# Designing a nanobody against a Pseudomonas Cro/CI family regulator

The target is a Cro/CI family transcriptional regulator from Pseudomonas, or possibly one domain of it: MRPEEILIPQYDVRGAMGHGQVPADYNEAIRNLVIREDVLREKGVTYTSPEALAMITGWGQSMEGTINDKDPVIVDRGVNEFIGEGVYVLTWHGLLYIKRVQQKDAEHFWLISDNPKNKDLEARIEDVTIHAKVLLVWNAKKV

The starting nanobody, numbered sequentially rather than by an antibody scheme: DVQLVESGGGLVQPGGSLRLSCAASESFDSIYPDAWYRQGPGEQRELVAVISYSGSPYYADSVKGRFTISRDNAKNMVYLLMSNLRPEDTAVYYCNRGDMEPWGQGTQVTVSS

Folding the sequences together gives this model.
Amino acid sequence: MRPEEILIPQYDVRGAMGHGQVPADYNEAIRNLVIREDVLREKGVTYTSPEALAMITGWGQSMEGTINDKDPVIVDRGVNEFIGEGVYVLTWHGLLYIKRVQQKDAEHFWLISDNPKNKDLEARIEDVTIHAKVLLVWNAKKV
Amino acid sequence: DVQLVESGGGLVQPGGSLRLSCAASESFDSIYPDAWYRQGPGEQRELVAVISYSGSPYYADSVKGRFTISRDNAKNMVYLLMSNLRPEDTAVYYCNRGDMEPWGQGTQVTVSS
């Protein structure tokens, strides 16, 4: 691996958080990504450090249109708190979610489903644990 | 793959009660939270209740005080006891392990006078 490249390892966030029943095809789509750091920066992608980057497999229907089920997703695991509106990997009442988070007021977040068929959730900030911020999504399309 | 089967829906009068059941097609040594969702005609899917791995419940404001989620680990069953039902509770109700594919067929609850 050349000095200007970074390795972005596969990370099984659901297994790590006690959701170890992730199907193998969720985990095997892409194992690792090697990418030039300057390509990320030129695209306006910011991150806490190269070592904090991880690739996860998206899941569920609630973010459909942004993150489809089984899409590869690059996250920054160095983001462990709300740092402004964005898409985050989080736990709320034991539910492991990928959601868009906005601050509603001093004590609440909106946990937003980008799929318009899903109702947004109002969550107390104290009930939300942020694990990572989503930076990039690969949407594969059959042509 | 785990398939979830919802049951216990039906037609009730306002103020009535129903108990919904969620059975898994395979035995769980479950560490996932269990959840109930609902979706009325032309409406968004709404999270209704969650029971955490430790057994702590969460309820949406629209049902708080009227619905009770519970789990029987020995039987691999999750329940939603619905009391003081209102016409606004009319929906297809779904259980899920968090927010994972696939979803079940759901069970219809209809509250009408």
């Amino acid at each position: 691996m050349r000095p200007e490249e970074i390795l972005i390892p596969q990370y099984d966030v659901r297994g790590a958080m006690g959701h170890g029943q992730v199907p193998a095809d969720y985990n095997e789509a892409i194992r690792n990504l090697v990418i030039r750091e300057d390509v990320l920066r030129e695209k306006g992608v910011t991150y806490t450090s190269p070592e904090a980057l991880a690739m996860i497999t998206g899941w569920g229907q609630s973010m459909e249109g942004t993150i489809n089920d089984k899409d590869p997703v690059i996250v920054d695991r160095g983001v462990n708190e709300f740092i402004g509106e964005g898409v985050y990997v989080l736990t709320w009442h034991g539910l492991l979610y990928i959601k868009r988070v906005q601050q509603k007021d001093a004590e609440h977040f909106w946990l937003i489903s980008d799929n318009p068929k899903n109702k947004d959730l109002e969550a107390r900030i104290e009930d939300v644990t942020i694990h990572a911020k989503v930076l990039l999504v690969w949407n594969a399309k059959k042509v | 793959d785990v398939q979830l089967v919802e049951s216990g829906g039906g037609l009730v009068q306002p103020g009535g009660s129903l108990r919904l059941s969620c059975a898994a097609s395979e035995s769980f040594d479950s560490i996932y939270p269990d959840a109930w969702y609902r979706q009325g005609p032309g409406e968004q899917r709404e999270l209704v209740a969650v029971i955490s791995y430790s057994g702590s419940p969460y309820y949406a404001d629209s049902v708080k005080g009227r619905f009770t989620i519970s789990r029987d680990n020995a039987k691999n069953m999750v329940y939603l006891l619905m009391s003081n039902l209102r016409p606004e509770d009319t929906a297809v109700y779904y259980c899920n392990r968090g927010d994972m594919e696939p979803w079940g067929q759901g069970t219809q609850v209809t509250v009408s006078s």

All structures and binding effects here are computed predictions, not experimental findings.

1. Q: What do I31L, Y32R, Y58F and G98A do together in the binder?

A: Predicted binding is reduced, so the starting design stays. L31 gains packing against target P23, A98 meets target L95 and Y97, and F58 keeps the tyrosine's partners. However, R32 gives up the hold on target H19 and Q21, the binder shifts, and its Y37 loses a hydrogen bond to target Y97. The losses may outweigh the gains, but no single swap can be blamed.

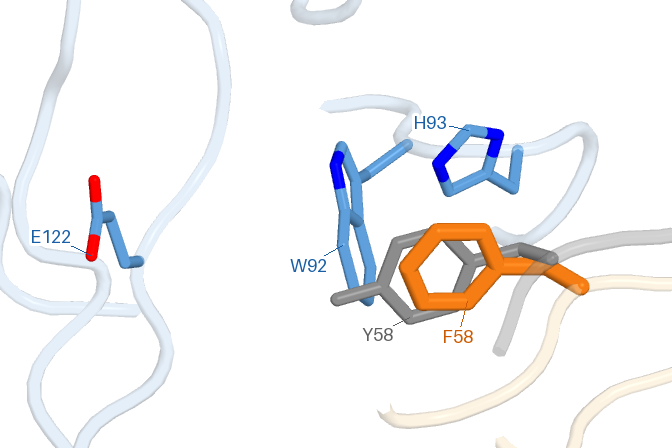
Y58F beside target W92, H93 and E122, with the old side chain gray, the new one orange and target residues blue. The close-ups each come from a single predicted structure, whose polar contacts are dashed; the text counts only contacts that most of the models share.

2. Q: How does Y32F, in the CDR1 loop, fare alone?

A: It scores above the start and becomes the best design so far. The tyrosine lies against target H19 and hydrogen-bonds to the target backbone at Q21, whereas phenylalanine rests on target R14. Binder L47 and D99 also gain packing with target L95 and G60, respectively. Removing the hydroxyl may free the ring to settle in a more favorable spot.

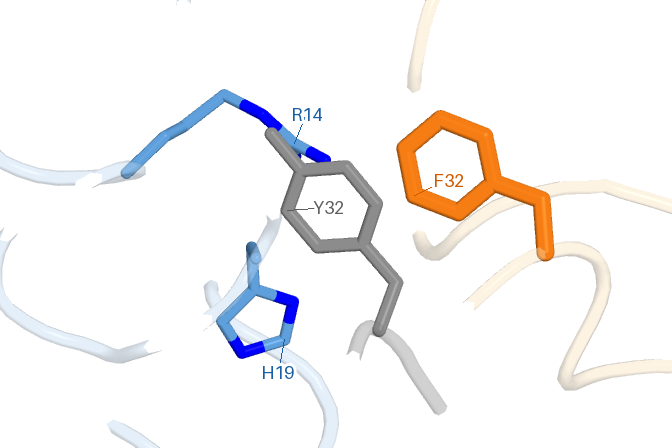
Y32F near target R14 and H19, with the old binder overlaid on the new pose.

3. Q: What happens with D29F, F32Y, M100E and E101D?

A: Predicted binding is greatly reduced, and F32 stays. The variant has no reliable placement, so its contacts are unknown. It undoes the previous swap and puts a charge where binder M100 lies against target R14 and Y26, and either change could contribute.

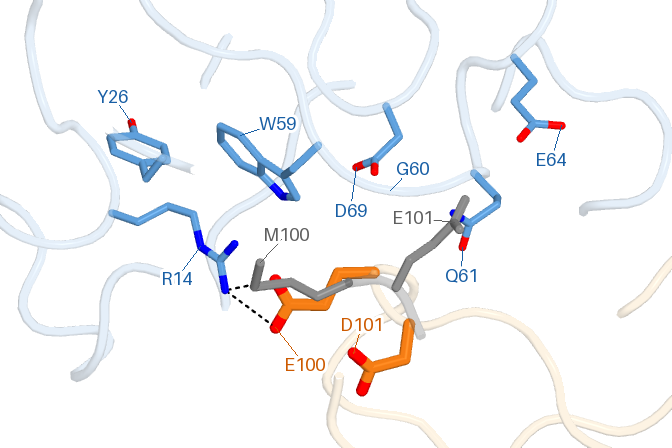
M100E and E101D with target R14, Y26, Q61 and D69 nearby.

4. Q: What does M100E, in the CDR3 loop, do by itself?

A: It scores far below the best design so far. Methionine packs against target R14 and Y26, while the glutamate variant cannot be placed with confidence. An acid beside an arginine looks attractive on paper, but this spot appears to prefer a flexible, nonpolar side chain. This swap alone could account for round 3.

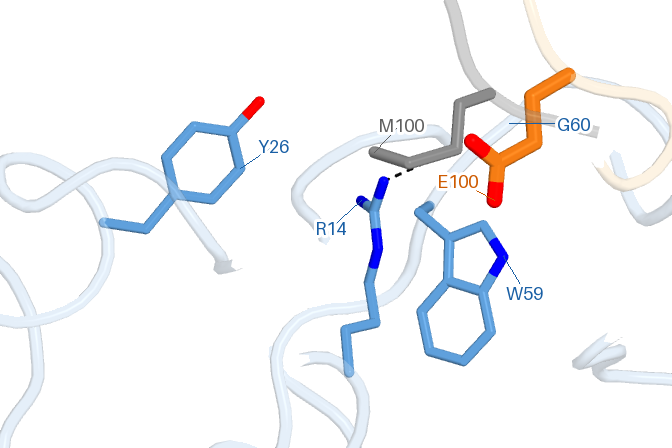
M100E among target R14, Y26, W59 and G60.

5. Q: What is the effect of P33S in CDR1?

A: Predicted binding is sharply reduced. In the best design so far, P33 has no lasting contact, while serine hydrogen-bonds to the backbone of target H93 and touches target G94. Elsewhere, binder L47 loses target L95 and binder M100 loses target Y26. A new hydrogen bond may not repay packing lost at other sites.

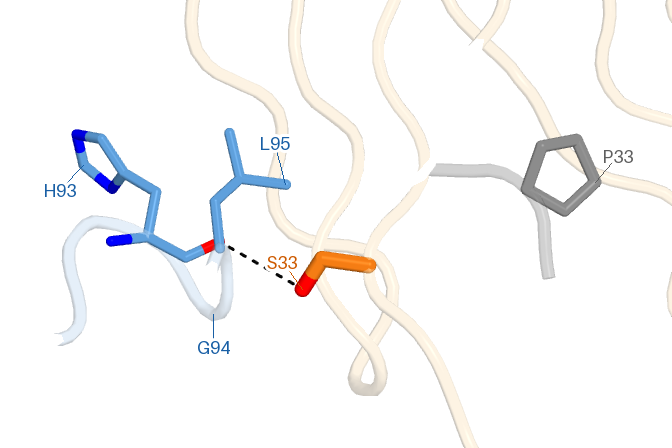
P33S beside target H93, G94 and L95, with the old binder overlaid on the new pose.

6. Q: How about F32K, D34L, R97N and G98N?

A: The set scores far below the best design so far, and no dependable binding arrangement emerges. Lysine replaces the ring that rests on target R14, which could bring two positive charges together. Asparagine at 98 adds bulk where glycine only grazes target L95 and Y97. Neither explanation is tested separately.

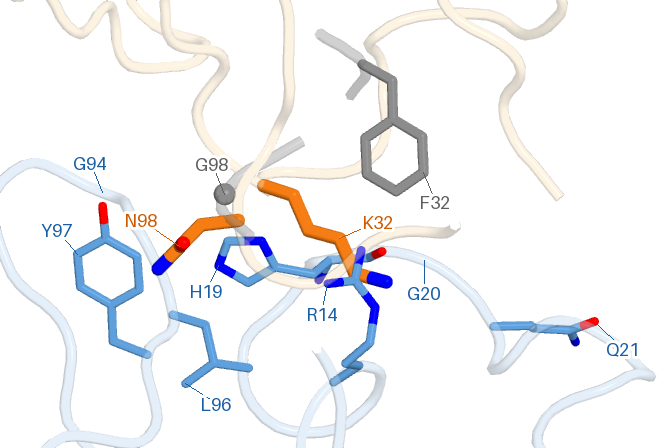
G98N and F32K overlaid on the earlier pose, near target R14, H19, G94 and Y97.

7. Q: What follows from E101G in CDR3?

A: Predicted binding is reduced. Glutamate lies against target Q61 and D69, while glycine only brushes Q61. Binder D99 gains a salt bridge to target K99 but loses packing on target G60 and a hydrogen bond to the backbone of target S62. Relieving the charge repulsion with target D69 apparently does not cover these losses.

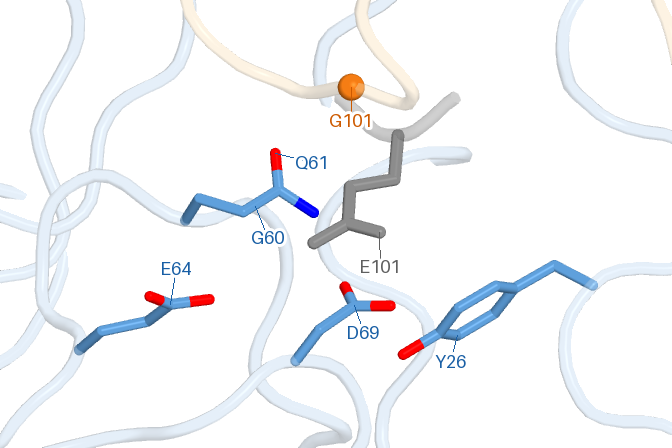
E101G near target G60, Q61 and D69.

8. Q: How does V50T, in the CDR2 loop, compare?

A: It scores far below the best design so far. Valine sits against target L95, and the threonine variant has no trustworthy pose. The two side chains are nearly the same shape, so the likely cost is a polar hydroxyl replacing a methyl beside a greasy leucine.

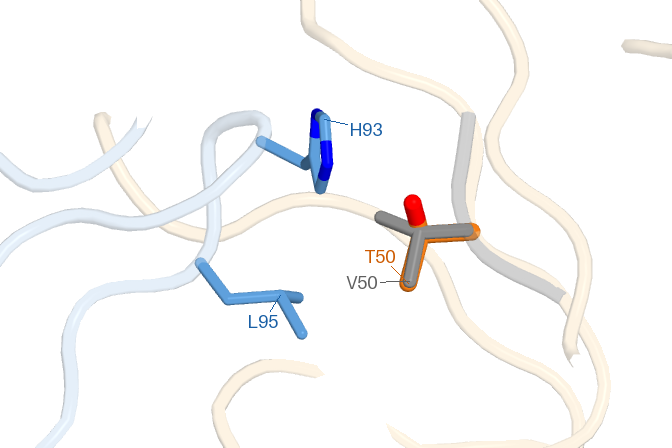
V50T overlaid on the earlier pose, beside target H93 and L95.

9. Q: What comes of combining D29F, P33S, P57T and M100E?

A: Predicted binding is greatly reduced, leaving the binder's position uncertain. Of the four original residues, only M100 makes firm contact, with target R14 and Y26. Both M100E and P33S are costly alone, so this round says little about the other two swaps.

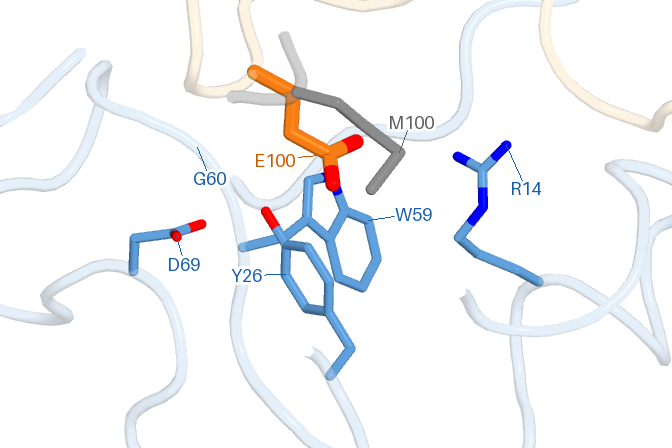
M100E overlaid on the earlier pose, near target R14, Y26 and W59.

10. Q: What does Y58V do in CDR2?

A: The variant scores below the best design so far. Valine still reaches target W92 and H93, but binder L47 and M100 lose their contacts with target L95 and Y26, respectively. A broad ring probably covers the two aromatic target residues better than a short, branched side chain does.

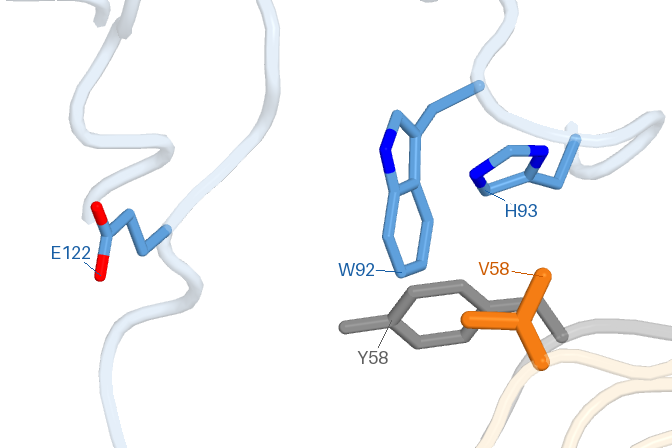
Y58V next to target W92, H93 and E122.

11. Q: Where do D29Y, A35F, V50F and D99T lead?

A: Predicted binding is steeply reduced, with no convincing fit to inspect. Before the swaps, binder D99 nestles against target G60, S62 and Y97 and hydrogen-bonds to S62. Threonine may not reproduce that arrangement, and the new rings at binder positions 35 and 50 may crowd target L95.

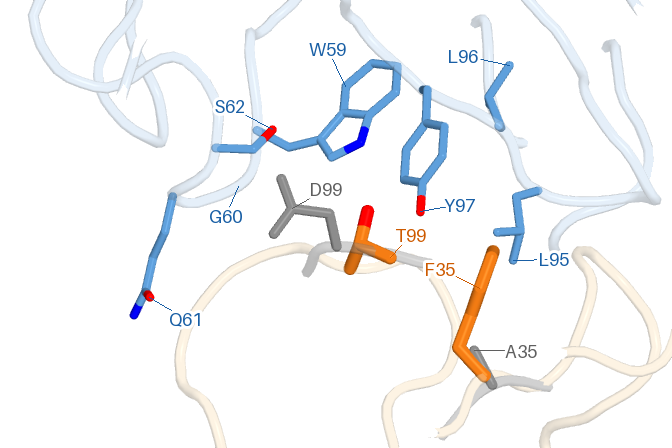
D99T and A35F overlaid on the earlier pose, near target G60, S62, L95 and Y97.

12. Q: What happens with P33S, D34M, Y58F and E101D?

A: Predicted binding is improved, and all four join F32 in the best design so far. Unlike the proline, S33 hydrogen-bonds to the backbone of target H93 and packs against target G94 and L95. M34 only skims that leucine, though binder A35 now rests on it. F58 keeps target W92 and H93, while D101 trades glutamate's packing for a hydrogen bond to target Q61.

Since P33S is costly alone, its effect seems to depend on its companions, and no one swap earns the credit. The packing lost in round 5 is lost here too, so it cannot fully explain that earlier result.

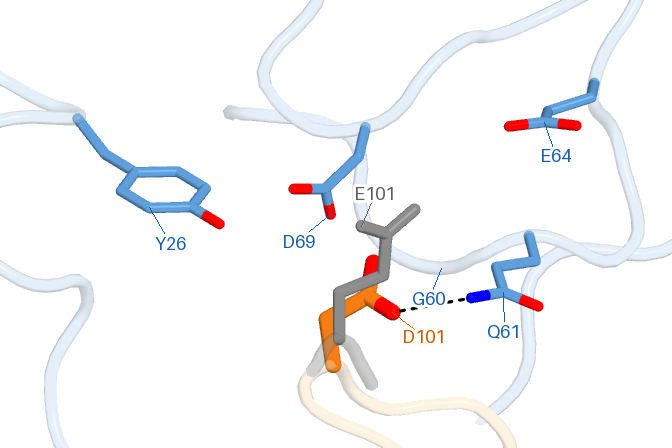
E101D near target G60, Q61 and D69.

13. Q: How do S33D, A35I, V50Y and G98D fare?

A: They score far below the best design so far, and the modelled complex is unreliable. All four original residues touch or graze target L95. Surrounding that leucine with two acids and two bulkier side chains plausibly spoils both the chemical match and the fit.

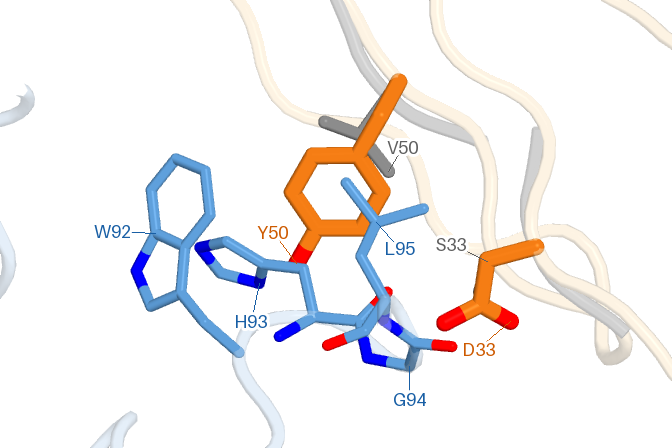
S33D and V50Y overlaid on the earlier pose, beside target W92, H93, G94 and L95.

14. Q: What about F32S, R97L, D99T and D101S?

A: Predicted binding is greatly reduced, and no new contacts can be assigned. The set removes the ring that now lies on target G18, along with both aspartates that bond to the target's Q61 and S62. Any relief from removing binder R97's charge near target R14 seems too small to compensate.

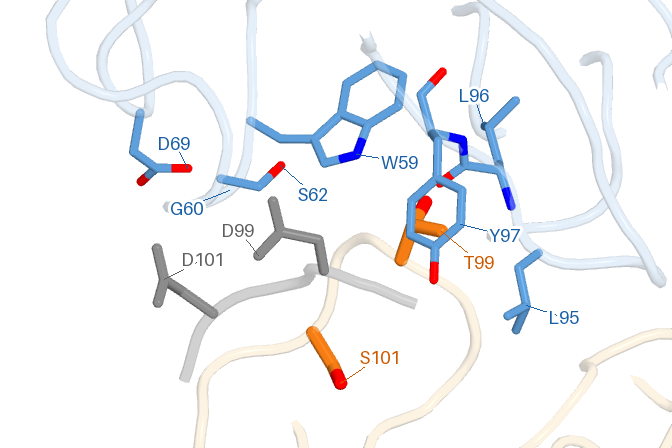
D99T and D101S overlaid on the earlier pose, near target G60, S62, D69 and Y97.

15. Q: What is the result of S30Q, F58L, R97M and D99K?

A: This variant scores far below the best design so far and lacks a credible pose. Lysine reverses the charge of binder D99, which hydrogen-bonds to target Q61 and S62, and leucine replaces the ring against target W92 and H93. Both are plausible causes, though neither is isolated.

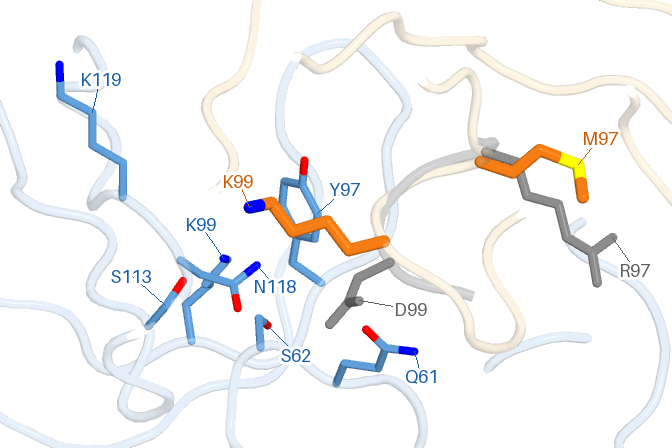
D99K and R97M overlaid on the earlier pose, near target Q61, S62, Y97 and K99.

16. Q: What does D101N do alone?

A: Predicted binding is sharply reduced. Aspartate hydrogen-bonds to target Q61, while the asparagine variant cannot be positioned reliably. Asparagine is similar in size, can also form hydrogen bonds and avoids repelling target D69, so the contacts do not explain the drop. Together with round 7, it suggests that the negative charge itself matters.

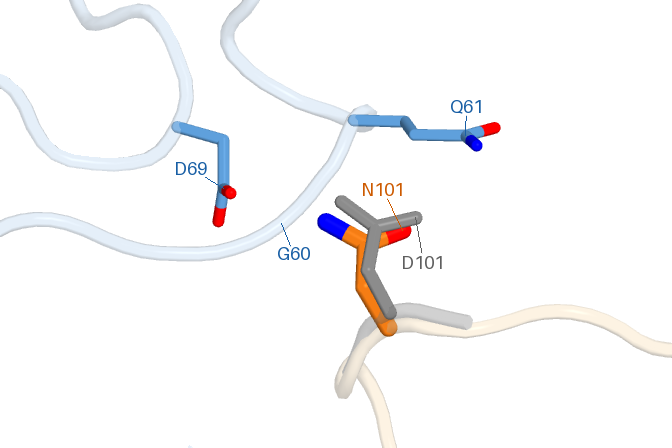
D101N overlaid on the earlier pose, beside target G60, Q61 and D69.

The overall best design comes from round 12 and carries Y32F, P33S, D34M, Y58F and E101D. It scores far above the start, and its interface is predicted with confidence.

Its sequence: DVQLVESGGGLVQPGGSLRLSCAASESFDSIFSMAWYRQGPGEQRELVAVISYSGSPFYADSVKGRFTISRDNAKNMVYLLMSNLRPEDTAVYYCNRGDMDPWGQGTQVTVSS

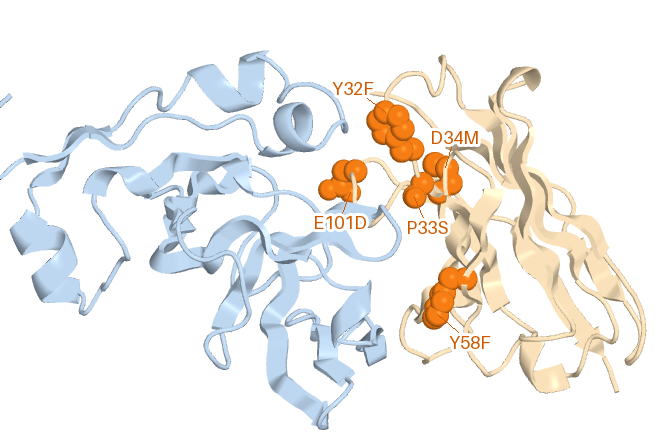
The final complex, with the target pale blue, the binder pale orange and side chains that differ from the start as orange spheres.

So what does this target want from a binder? Around target W92, H93 and L95, the predictions favor a snug, mostly nonpolar surface: binder A35, L47, V50 and an aromatic ring at 58. They prefer phenylalanine to tyrosine at binder position 32, and support serine at 33 only alongside its round 12 companions.

In CDR3, they favor methionine at 100 against target R14 and an acid at 101 beside target Q61. Binder D99 supplies hydrogen bonds to target Q61 and S62, though it is never swapped alone. The unchanged framework also carries part of the modelled interface: binder Y37 hydrogen-bonds to target Y97, binder Q44 and R45 grip the target loop from P116 to K119, and binder E46 forms a salt bridge with target K119.

The predictions argue against threonine at binder position 50, valine at 58, glutamate at 100 and loss of the charge at 101. Less directly, they also disfavor crowding target L95 with bulky or charged side chains.